# Designing a minibinder for an ASCH domain protein

How does a small protein grip an extended strand, a greasy helix and an acidic loop at once? The strand offers backbone hydrogen bonds, the helix nonpolar surface, and the loop carboxylates that are costly to bury without partners. This site belongs to an ASCH domain-containing protein from Nitrobacteraceae. All structures and effects here come from a predictive model, with no binding measured.

Target: MTIEGDTKAIAWWVLADFHPFTTEVRGIPVGQIRKGWCKATEFRKDLIPRHLLFEGGGDAMEASHQSFAIEGNFDGSATKQVALVGVYEDCKGARGRFVMILDLPAGGKPSIRLLEAVKTPHQYTALSLQDDKTIVVWSCMDCDDFAKLKWDRKRRKFAWLPQPSSD

Starting minibinder, 67 residues: MNFVERIVRRAIDRLERRFGEPADPTITARPIDDDDPNRYRVDLRMRPSIRIVRALLRILGFRLVSA

Predicted starting complex, target first:
């Protein structure tokens, strides 16, 4: 088959090739996040290389109600929490993406409530928050590739919701 | 592989993983307009998949020229 187009129309999130450069995330040393990781960097818009930003690319995230970090109270406790995404590199040079939920107690150190990581070249990950405190973890912008994460009160942990049937 | 071929390959790899369908693509991308270096034609040989093709066109912002 033959397809044609303008490279300016390509979705910038496909083009992302991010190399982590920090050794801590939100003050937590990377070795305490996951043994065998050497670098991990929280995703931020200002870290995306300018040549990967098309006109309106960053604004498309806001229009899609996606962000790289969301603050809230996802488990019904009084403790402030942050859900965030980023890229890691293990000490053997393999890269992947992660989602992490931190407790942010007043006057205390952040602590990890959830860490999920996938070894993958497909680094785009973003977050949105639904009204019922369900966290939507997106693998693309303006698409239907997502998973839902919610606090399970009975098990006292975050759990992935069942995915709907794919057509 | 040139830059456009790498991008198309990366998009297809993502869609293969998402849909659980191997596409095994062969990709050739060439500029088509001397006055606009951003205009490309891409010839694809891959396993038939309506889901992958539809999503690929949306991700790239490209149009189908011939099946």
């Amino acid at each position: 088959m033959t397809i044609e187009g303008d490279t300016k129309a390509i979705a910038w999130w496909v083009l992302a090739d991010f190399h982590p450069f920090t050794t801590e995330v939100r003050g937590i040393p990377v070795g305490q996040i996951r043994k065998g990781w050497c670098k991990a960097t929280e995703f931020r818009k200002d870290l995306i290389p300018r040549h990967l930003l098309f006109e309106g690319g960053g604004d498309a995230m806001e229009a899609s109600h996606q962000s790289f970090a969301i603050e809230g109270n996802f488990d019904g406790s009084a403790t402030k929490q942050v859900a965030l995404v980023g890229v890691y590199e293990d000490c053997k040079g393999a890269r992947g993406r992660f989602v992490m939920i931190l407790d942010l107690p007043a006057g205390g150190k952040p602590s990890i409530r959830l860490l999920e990581a996938v070894k993958t070249p497909h680094q785009y990950t973003a977050l949105s928050l639904q009204d019922d405190k369900t966290i939507v973890v997106w693998s693309c912008m303006d698409c239907d590739d997502f998973a839902k994460l919610k606090w399970d009160r009975k098990r006292r942990k975050f759990a992935w919701l069942p995915q709907p049937s794919s057509d | 592989m040139n830059f456009v071929e790498r991008i198309v390959r990366r998009a297809i790899d993502r869609l293969e993983r998402r849909f659980g369908e191997p596409a095994d693509p062969t990709i050739t991308a060439r500029p088509i307009d001397d006055d606009d270096p951003n205009r490309y034609r891409v010839d694809l040989r891959m396993r038939p998949s309506i889901r992958i093709v539809r999503a690929l066109l949306r991700i790239l912002g490209f149009r189908l020229v011939s099946a």

Binder strands 2 and 3 flank the target's opening strand, while binder helix 1 reaches the target's helix and loops. Each round edits the binder and is compared with the parent sequence, the best design so far.

## Along the target's opening strand

Problem: Round 1 combines Tyr40→Trp, Phe62→Arg and Leu64→Arg. Tyr40, in strand 2, bonds through its backbone to target Gly5 and touches Thr7. The loop residue Phe62 covers target Ile3 through Asp6 and Ile10, and Leu64, in strand 3, meets target Met1. What follows?

Solution: The predicted effect is negative, and the model cannot place the binder reliably. Charge on a partly nonpolar patch may be costly, but no edit is isolated.

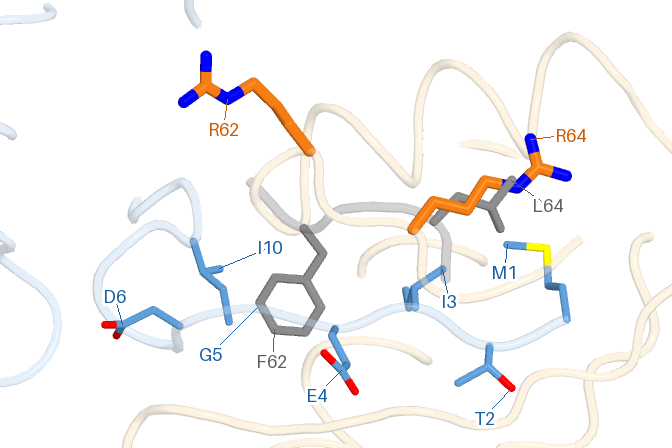
Phe62→Arg and Leu64→Arg overlaid on the parent pose near target Met1 through Asp6 and Ile10, with old side chains gray, new ones orange and target residues blue. Throughout, dashed lines are the polar contacts of just the one model drawn; some don't hold up in repeat predictions, and the text doesn't count them.

Problem: Round 2 tries Phe3→Leu, Arg41→Met and Phe62→Tyr. Phe3, in helix 1, grazes target Leu15; Arg41, in strand 2, touches target Thr2 and pairs with Glu4; Phe62 covers the target strand. How does this fare?

Solution: The predicted effect is negative, with the pose again uncertain. Removing a salt bridge or burying a hydroxyl could be responsible.

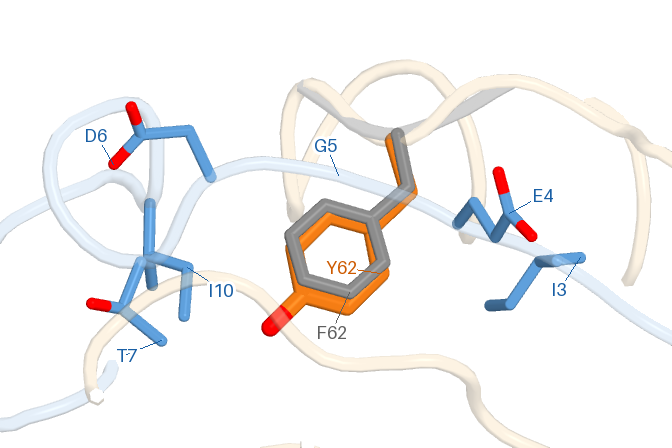
Phe62→Tyr overlaid on the parent pose near target Ile3 through Thr7 and Ile10.

Problem: Round 3 makes Tyr40→Lys alone, beside target Gly5 and Thr7. What does trading a ring for a charge do?

Solution: It has a negative predicted effect and leaves no dependable pose. Lysine has the same backbone groups, so the flat side chain probably supports the strand pairing.

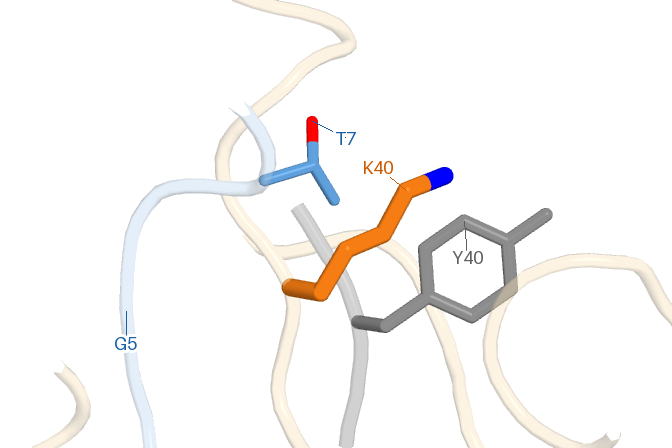
Tyr40→Lys beside target Gly5 and Thr7.

Problem: Round 4 puts Tyr40→Trp against the same target residues. What does a larger ring do?

Solution: The predicted effect is neutral. Trp40 keeps both contacts, suggesting that either aromatic serves. The parent sequence stays.

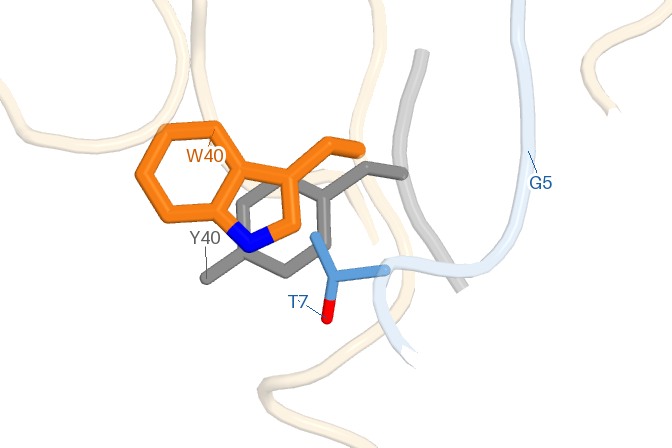
Tyr40→Trp beside target Gly5 and Thr7.

## Helix 1 and the paired strands

Problem: Round 5 makes Arg14→Tyr in helix 1. The arginine touches target Trp13, His122 and Cys140, hydrogen-bonds to the Ser139 backbone and forms a salt bridge with Asp145. Which side chain suits this spot?

Solution: Tyrosine has a positive predicted effect and enters the parent sequence. It still contacts target Trp13 and His122, and hydrogen-bonds to Asp145. A rigid ring plausibly fits these aromatic neighbors while its hydroxyl satisfies the acid.

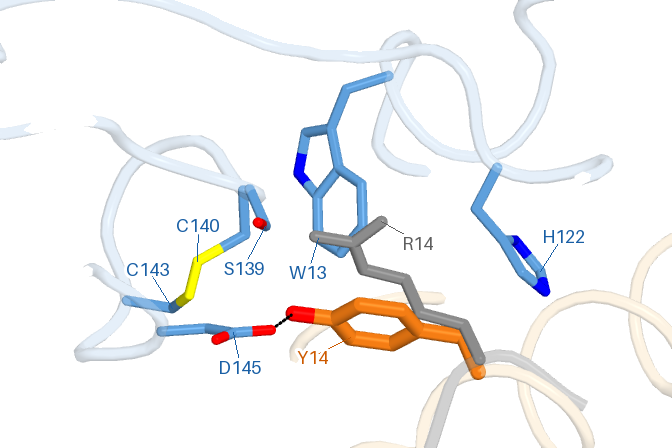
Arg14→Tyr among target Trp13, His122, Ser139, Cys140 and Asp145.

Problem: Round 6 joins Asp36→Arg, Tyr40→Lys and Arg63→Leu. Asp36, in a loop, sits near the like-charged target Asp6, and Tyr40 against Gly5 and Thr7. Arg63, in strand 3, holds target Glu4 by backbone and charge. What is the balance?

Solution: Strongly negative, the prediction says, with no settled pose. Lys40 is already unfavorable alone and may mask any relief of repulsion.

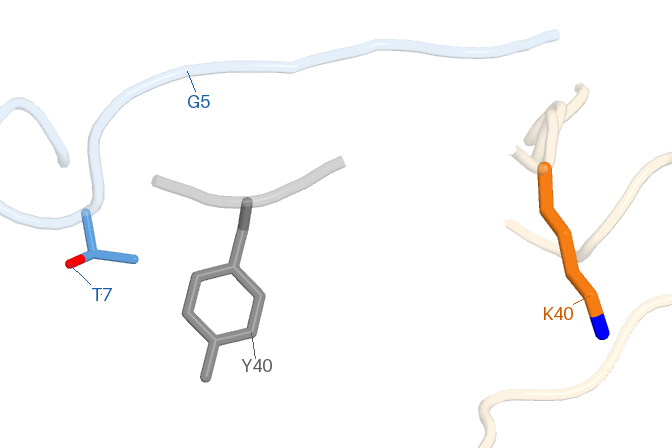
Tyr40→Lys overlaid on the parent pose beside target Gly5 and Thr7.

Problem: Round 7 brings Arg18→Lys, Asn38→Gln and Phe62→Gln. Arg18, in helix 1, pairs with target Asp144 and Asp145; the loop residue Asn38 hydrogen-bonds to target Thr7 and touches Lys8; Phe62 spans target Ile3 through Asp6. What changes?

Solution: The predicted effect is negative. Lys18 keeps a salt bridge only to target Asp144, Gln38 moves its side-chain bond to Lys8, and Gln62 loses Asp6. Any of these might contribute.

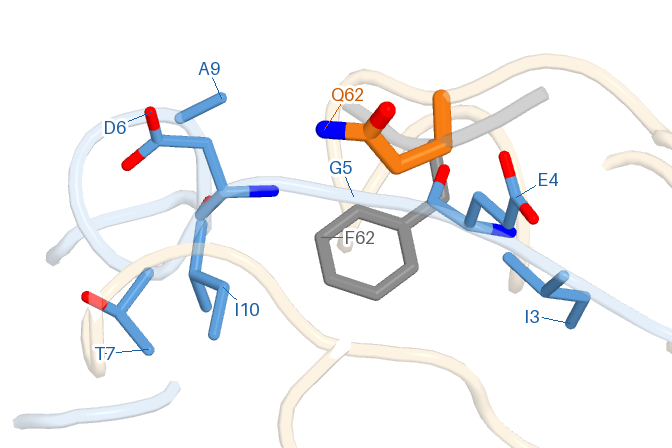
Phe62→Gln near target Ile3 through Thr7 and Ile10.

Problem: Round 8 edits the strands with Arg39→Ser, Asp43→Glu and Leu64→Ile. These positions respectively touch target Gly5 and Asp6, hydrogen-bond to Thr2 and rest on Met1. How does the design respond?

Solution: The predicted effect is neutral, so the parent sequence stands. Glu43 retains the bond to target Thr2, while Ser39 and Ile64 only brush the strand. These side chains seem adaptable, though gains and losses could cancel.

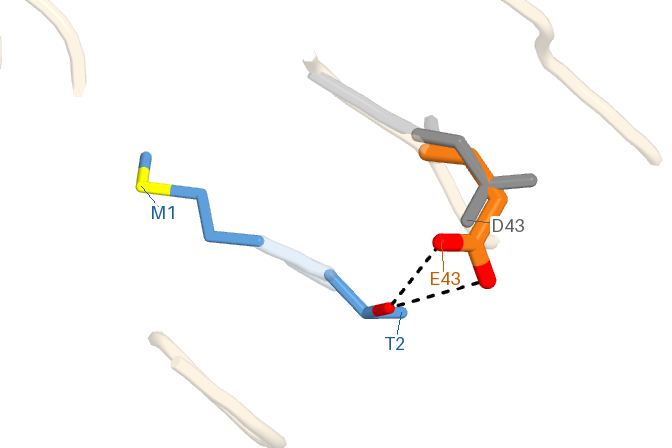
Asp43→Glu beside target Met1 and Thr2.

Problem: Round 9 combines Ile7→Met, Tyr40→Trp and Leu64→Arg. Ile7, in helix 1, contacts target Ile10 and Leu15; Tyr40 meets Gly5 and Thr7; Leu64 meets Met1. What results?

Solution: A positive predicted effect carries all three edits forward. Met7 adds contact with target Thr7, while Trp40 and Arg64 keep their predecessors' partners. Flexible methionine may fit better, but the credit cannot be divided.

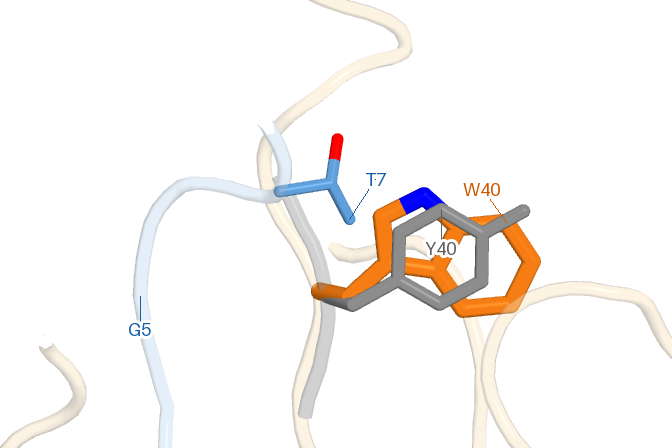
Tyr40→Trp beside target Gly5 and Thr7.

## The target's helix, loops and strand edge

Problem: Round 10 tries Arg10→Lys, Arg18→Gln and Ile59→Met. Arg10, in helix 1, hydrogen-bonds to the backbone of target Val14, Ala16 and Pro121, and Arg18 pairs with Asp144. Ile59, in helix 2, bonds to the target Ala11 backbone and touches Trp13 and Val14. What happens?

Solution: The predicted effect is strongly negative. Lys10 finds no lasting partner, and Gln18 and Met59 only skim the target. Lysine probably cannot reproduce arginine's spread of hydrogen bonds, though the other edits may matter too.

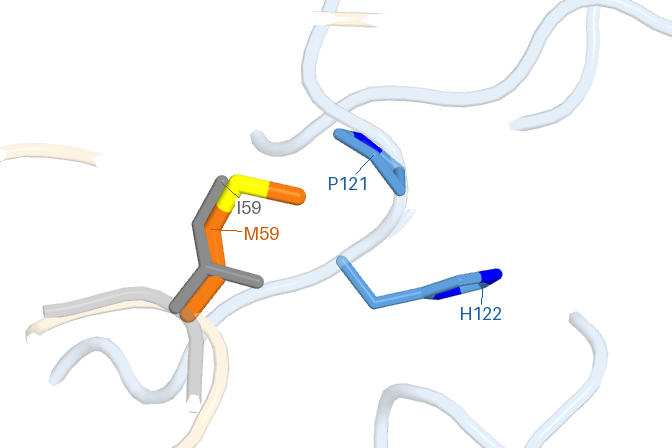
Ile59→Met near target Pro121 and His122, with the parent binder overlaid on the new pose.

Problem: Round 11 makes Arg63→Gly. In this parent sequence, Arg63 holds target Glu4 only through its backbone. How much does the side chain matter?

Solution: Its removal has a large negative predicted effect. Gly63 loses steady contact, and binder Leu60 loses its backbone bond to target Ile10. Glycine's flexibility likely loosens strand 3 and the preceding loop.

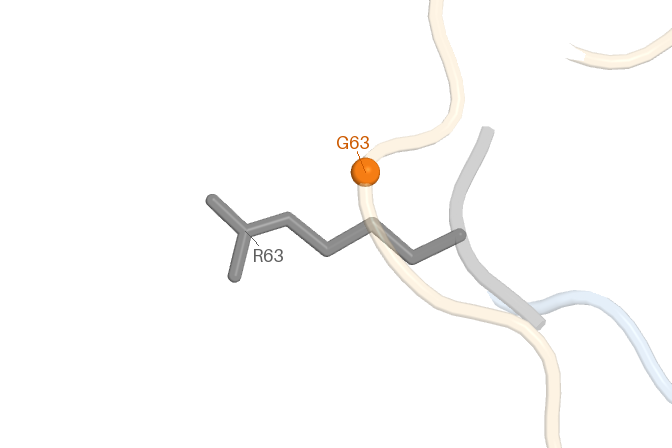
Arg63→Gly, with the parent binder overlaid on the new pose and no target residue close enough to draw.

Problem: Round 12 makes Phe3→Glu, where the ring now has no stable target contact. Does the choice matter?

Solution: The predicted effect is positive, and Glu3 joins the parent sequence. It has no steady partner either, and binder Val4 replaces Met7 against target Thr7. The contacts do not explain the gain; glutamate may simply suit the exposed start of a helix.

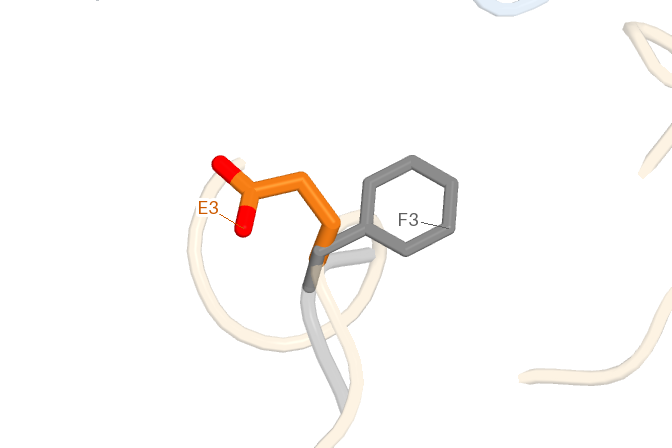
Phe3→Glu, with no target residue close enough to draw.

Problem: Round 13 joins Arg10→Tyr, Arg39→Phe and Arg41→Lys. Arg10 bonds to target Val14, Ala16 and Pro121, Arg39 touches Gly5 and Asp6, and Arg41 pairs with Glu4. What does exchanging these arginines do?

Solution: The predicted effect is sharply negative. Phe39 adds contact with target Glu4, but Tyr10 loses the hydrogen bonds and Lys41 the salt bridge. Those polar losses probably outweigh the extra packing.

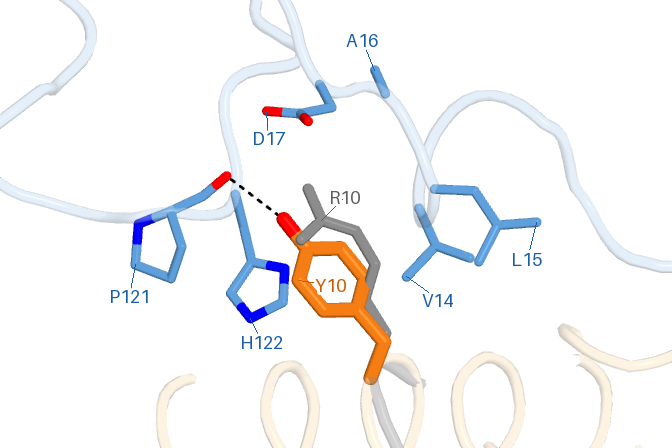
Arg10→Tyr near target Val14 through Asp17, Pro121 and His122.

Problem: Round 14 introduces Met7→Tyr, Arg39→His and Phe62→His. Met7 touches target Ile10 and Leu15, Arg39 touches Gly5 and Asp6, and Phe62 covers Ile3 through Thr7 and Ile10. How do these rings fare?

Solution: Together they have a strongly negative predicted effect. Tyr7 hydrogen-bonds to the target Ala11 backbone and His39 to Asp6, yet His62 loses its hold. That lost cover is a plausible, unisolated cause.

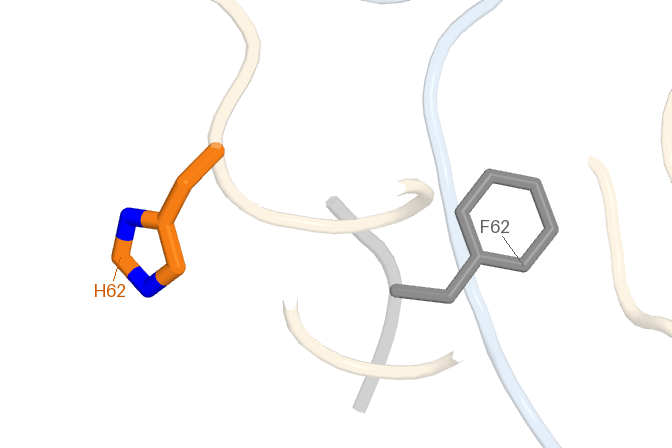
Phe62→His, with the parent binder overlaid on the new pose and no target residue close enough to draw.

Problem: Round 15 makes Arg18→Asn, where arginine pairs with target Asp144 and touches Asp145. What does a short, neutral amide do?

Solution: The predicted effect is large and negative. Asn18 bonds to target Arg97 instead, and binder Tyr14 loses its bond to Asp145. The acidic loop apparently favors a long, positive partner.

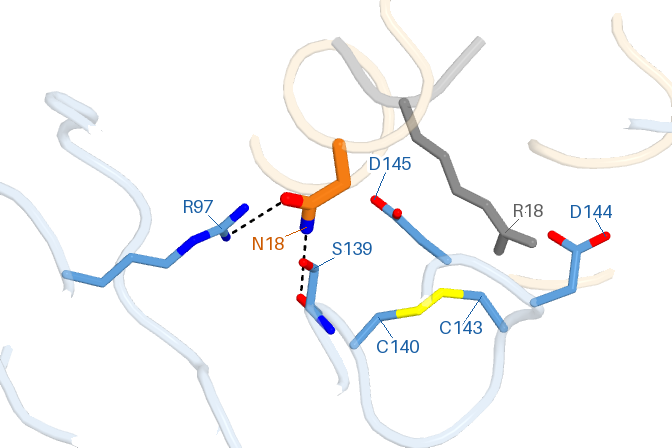
Arg18→Asn near target Arg97, Asp144 and Asp145.

Problem: Round 16 makes Phe62→Asn, replacing the ring over target Ile3 through Thr7 and Ile10. What follows here?

Solution: Negative is the predicted effect. Asn62 reaches only target Ile3, although binder Trp40 gains strand contacts. A broad nonpolar ring seems preferable, consistent with every replacement tried here.

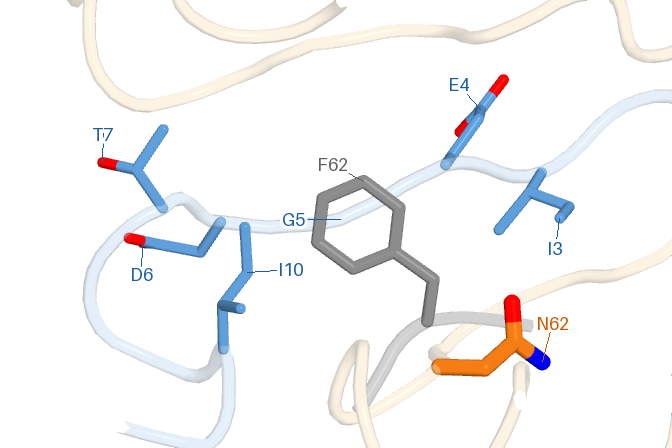
Phe62→Asn near target Ile3 through Thr7 and Ile10.

## The whole interface

The best design emerges from round 12, carrying Phe3→Glu, Ile7→Met, Arg14→Tyr, Tyr40→Trp and Leu64→Arg. It is predicted to be far better than the start, with a confidently modelled interface.

Final sequence: MNEVERMVRRAIDYLERRFGEPADPTITARPIDDDDPNRWRVDLRMRPSIRIVRALLRILGFRRVSA

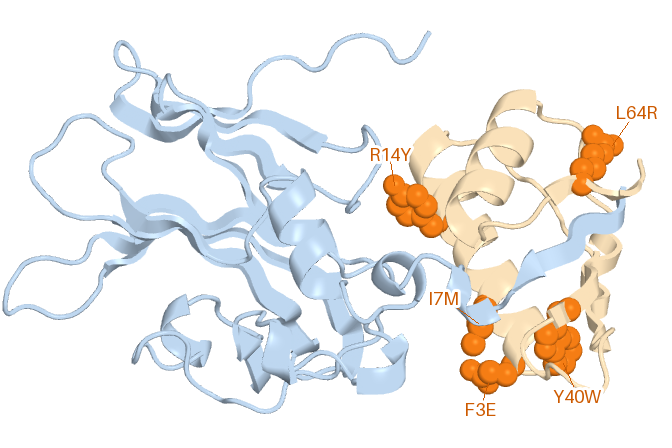
The final complex, with the target pale blue, the binder pale orange and changed side chains as orange spheres.

The predictions favor backbone pairing on both sides of the target's opening strand, supported by an aromatic at binder position 40 and phenylalanine at 62. On helix 1, they favor Tyr14 against target Trp13 and His122, and Arg18 at the acidic loop.

Combined edits give weaker support to Met7 over target Ile10 and Leu15, Arg10 facing backbone carbonyls, Arg41 beside target Glu4, and Ile59 against the target helix. Away from the contacts, glutamate is favored at binder position 3. The modelled results argue against lysine at 40, glycine at 63, a short neutral residue at 18 and polar replacements at 62.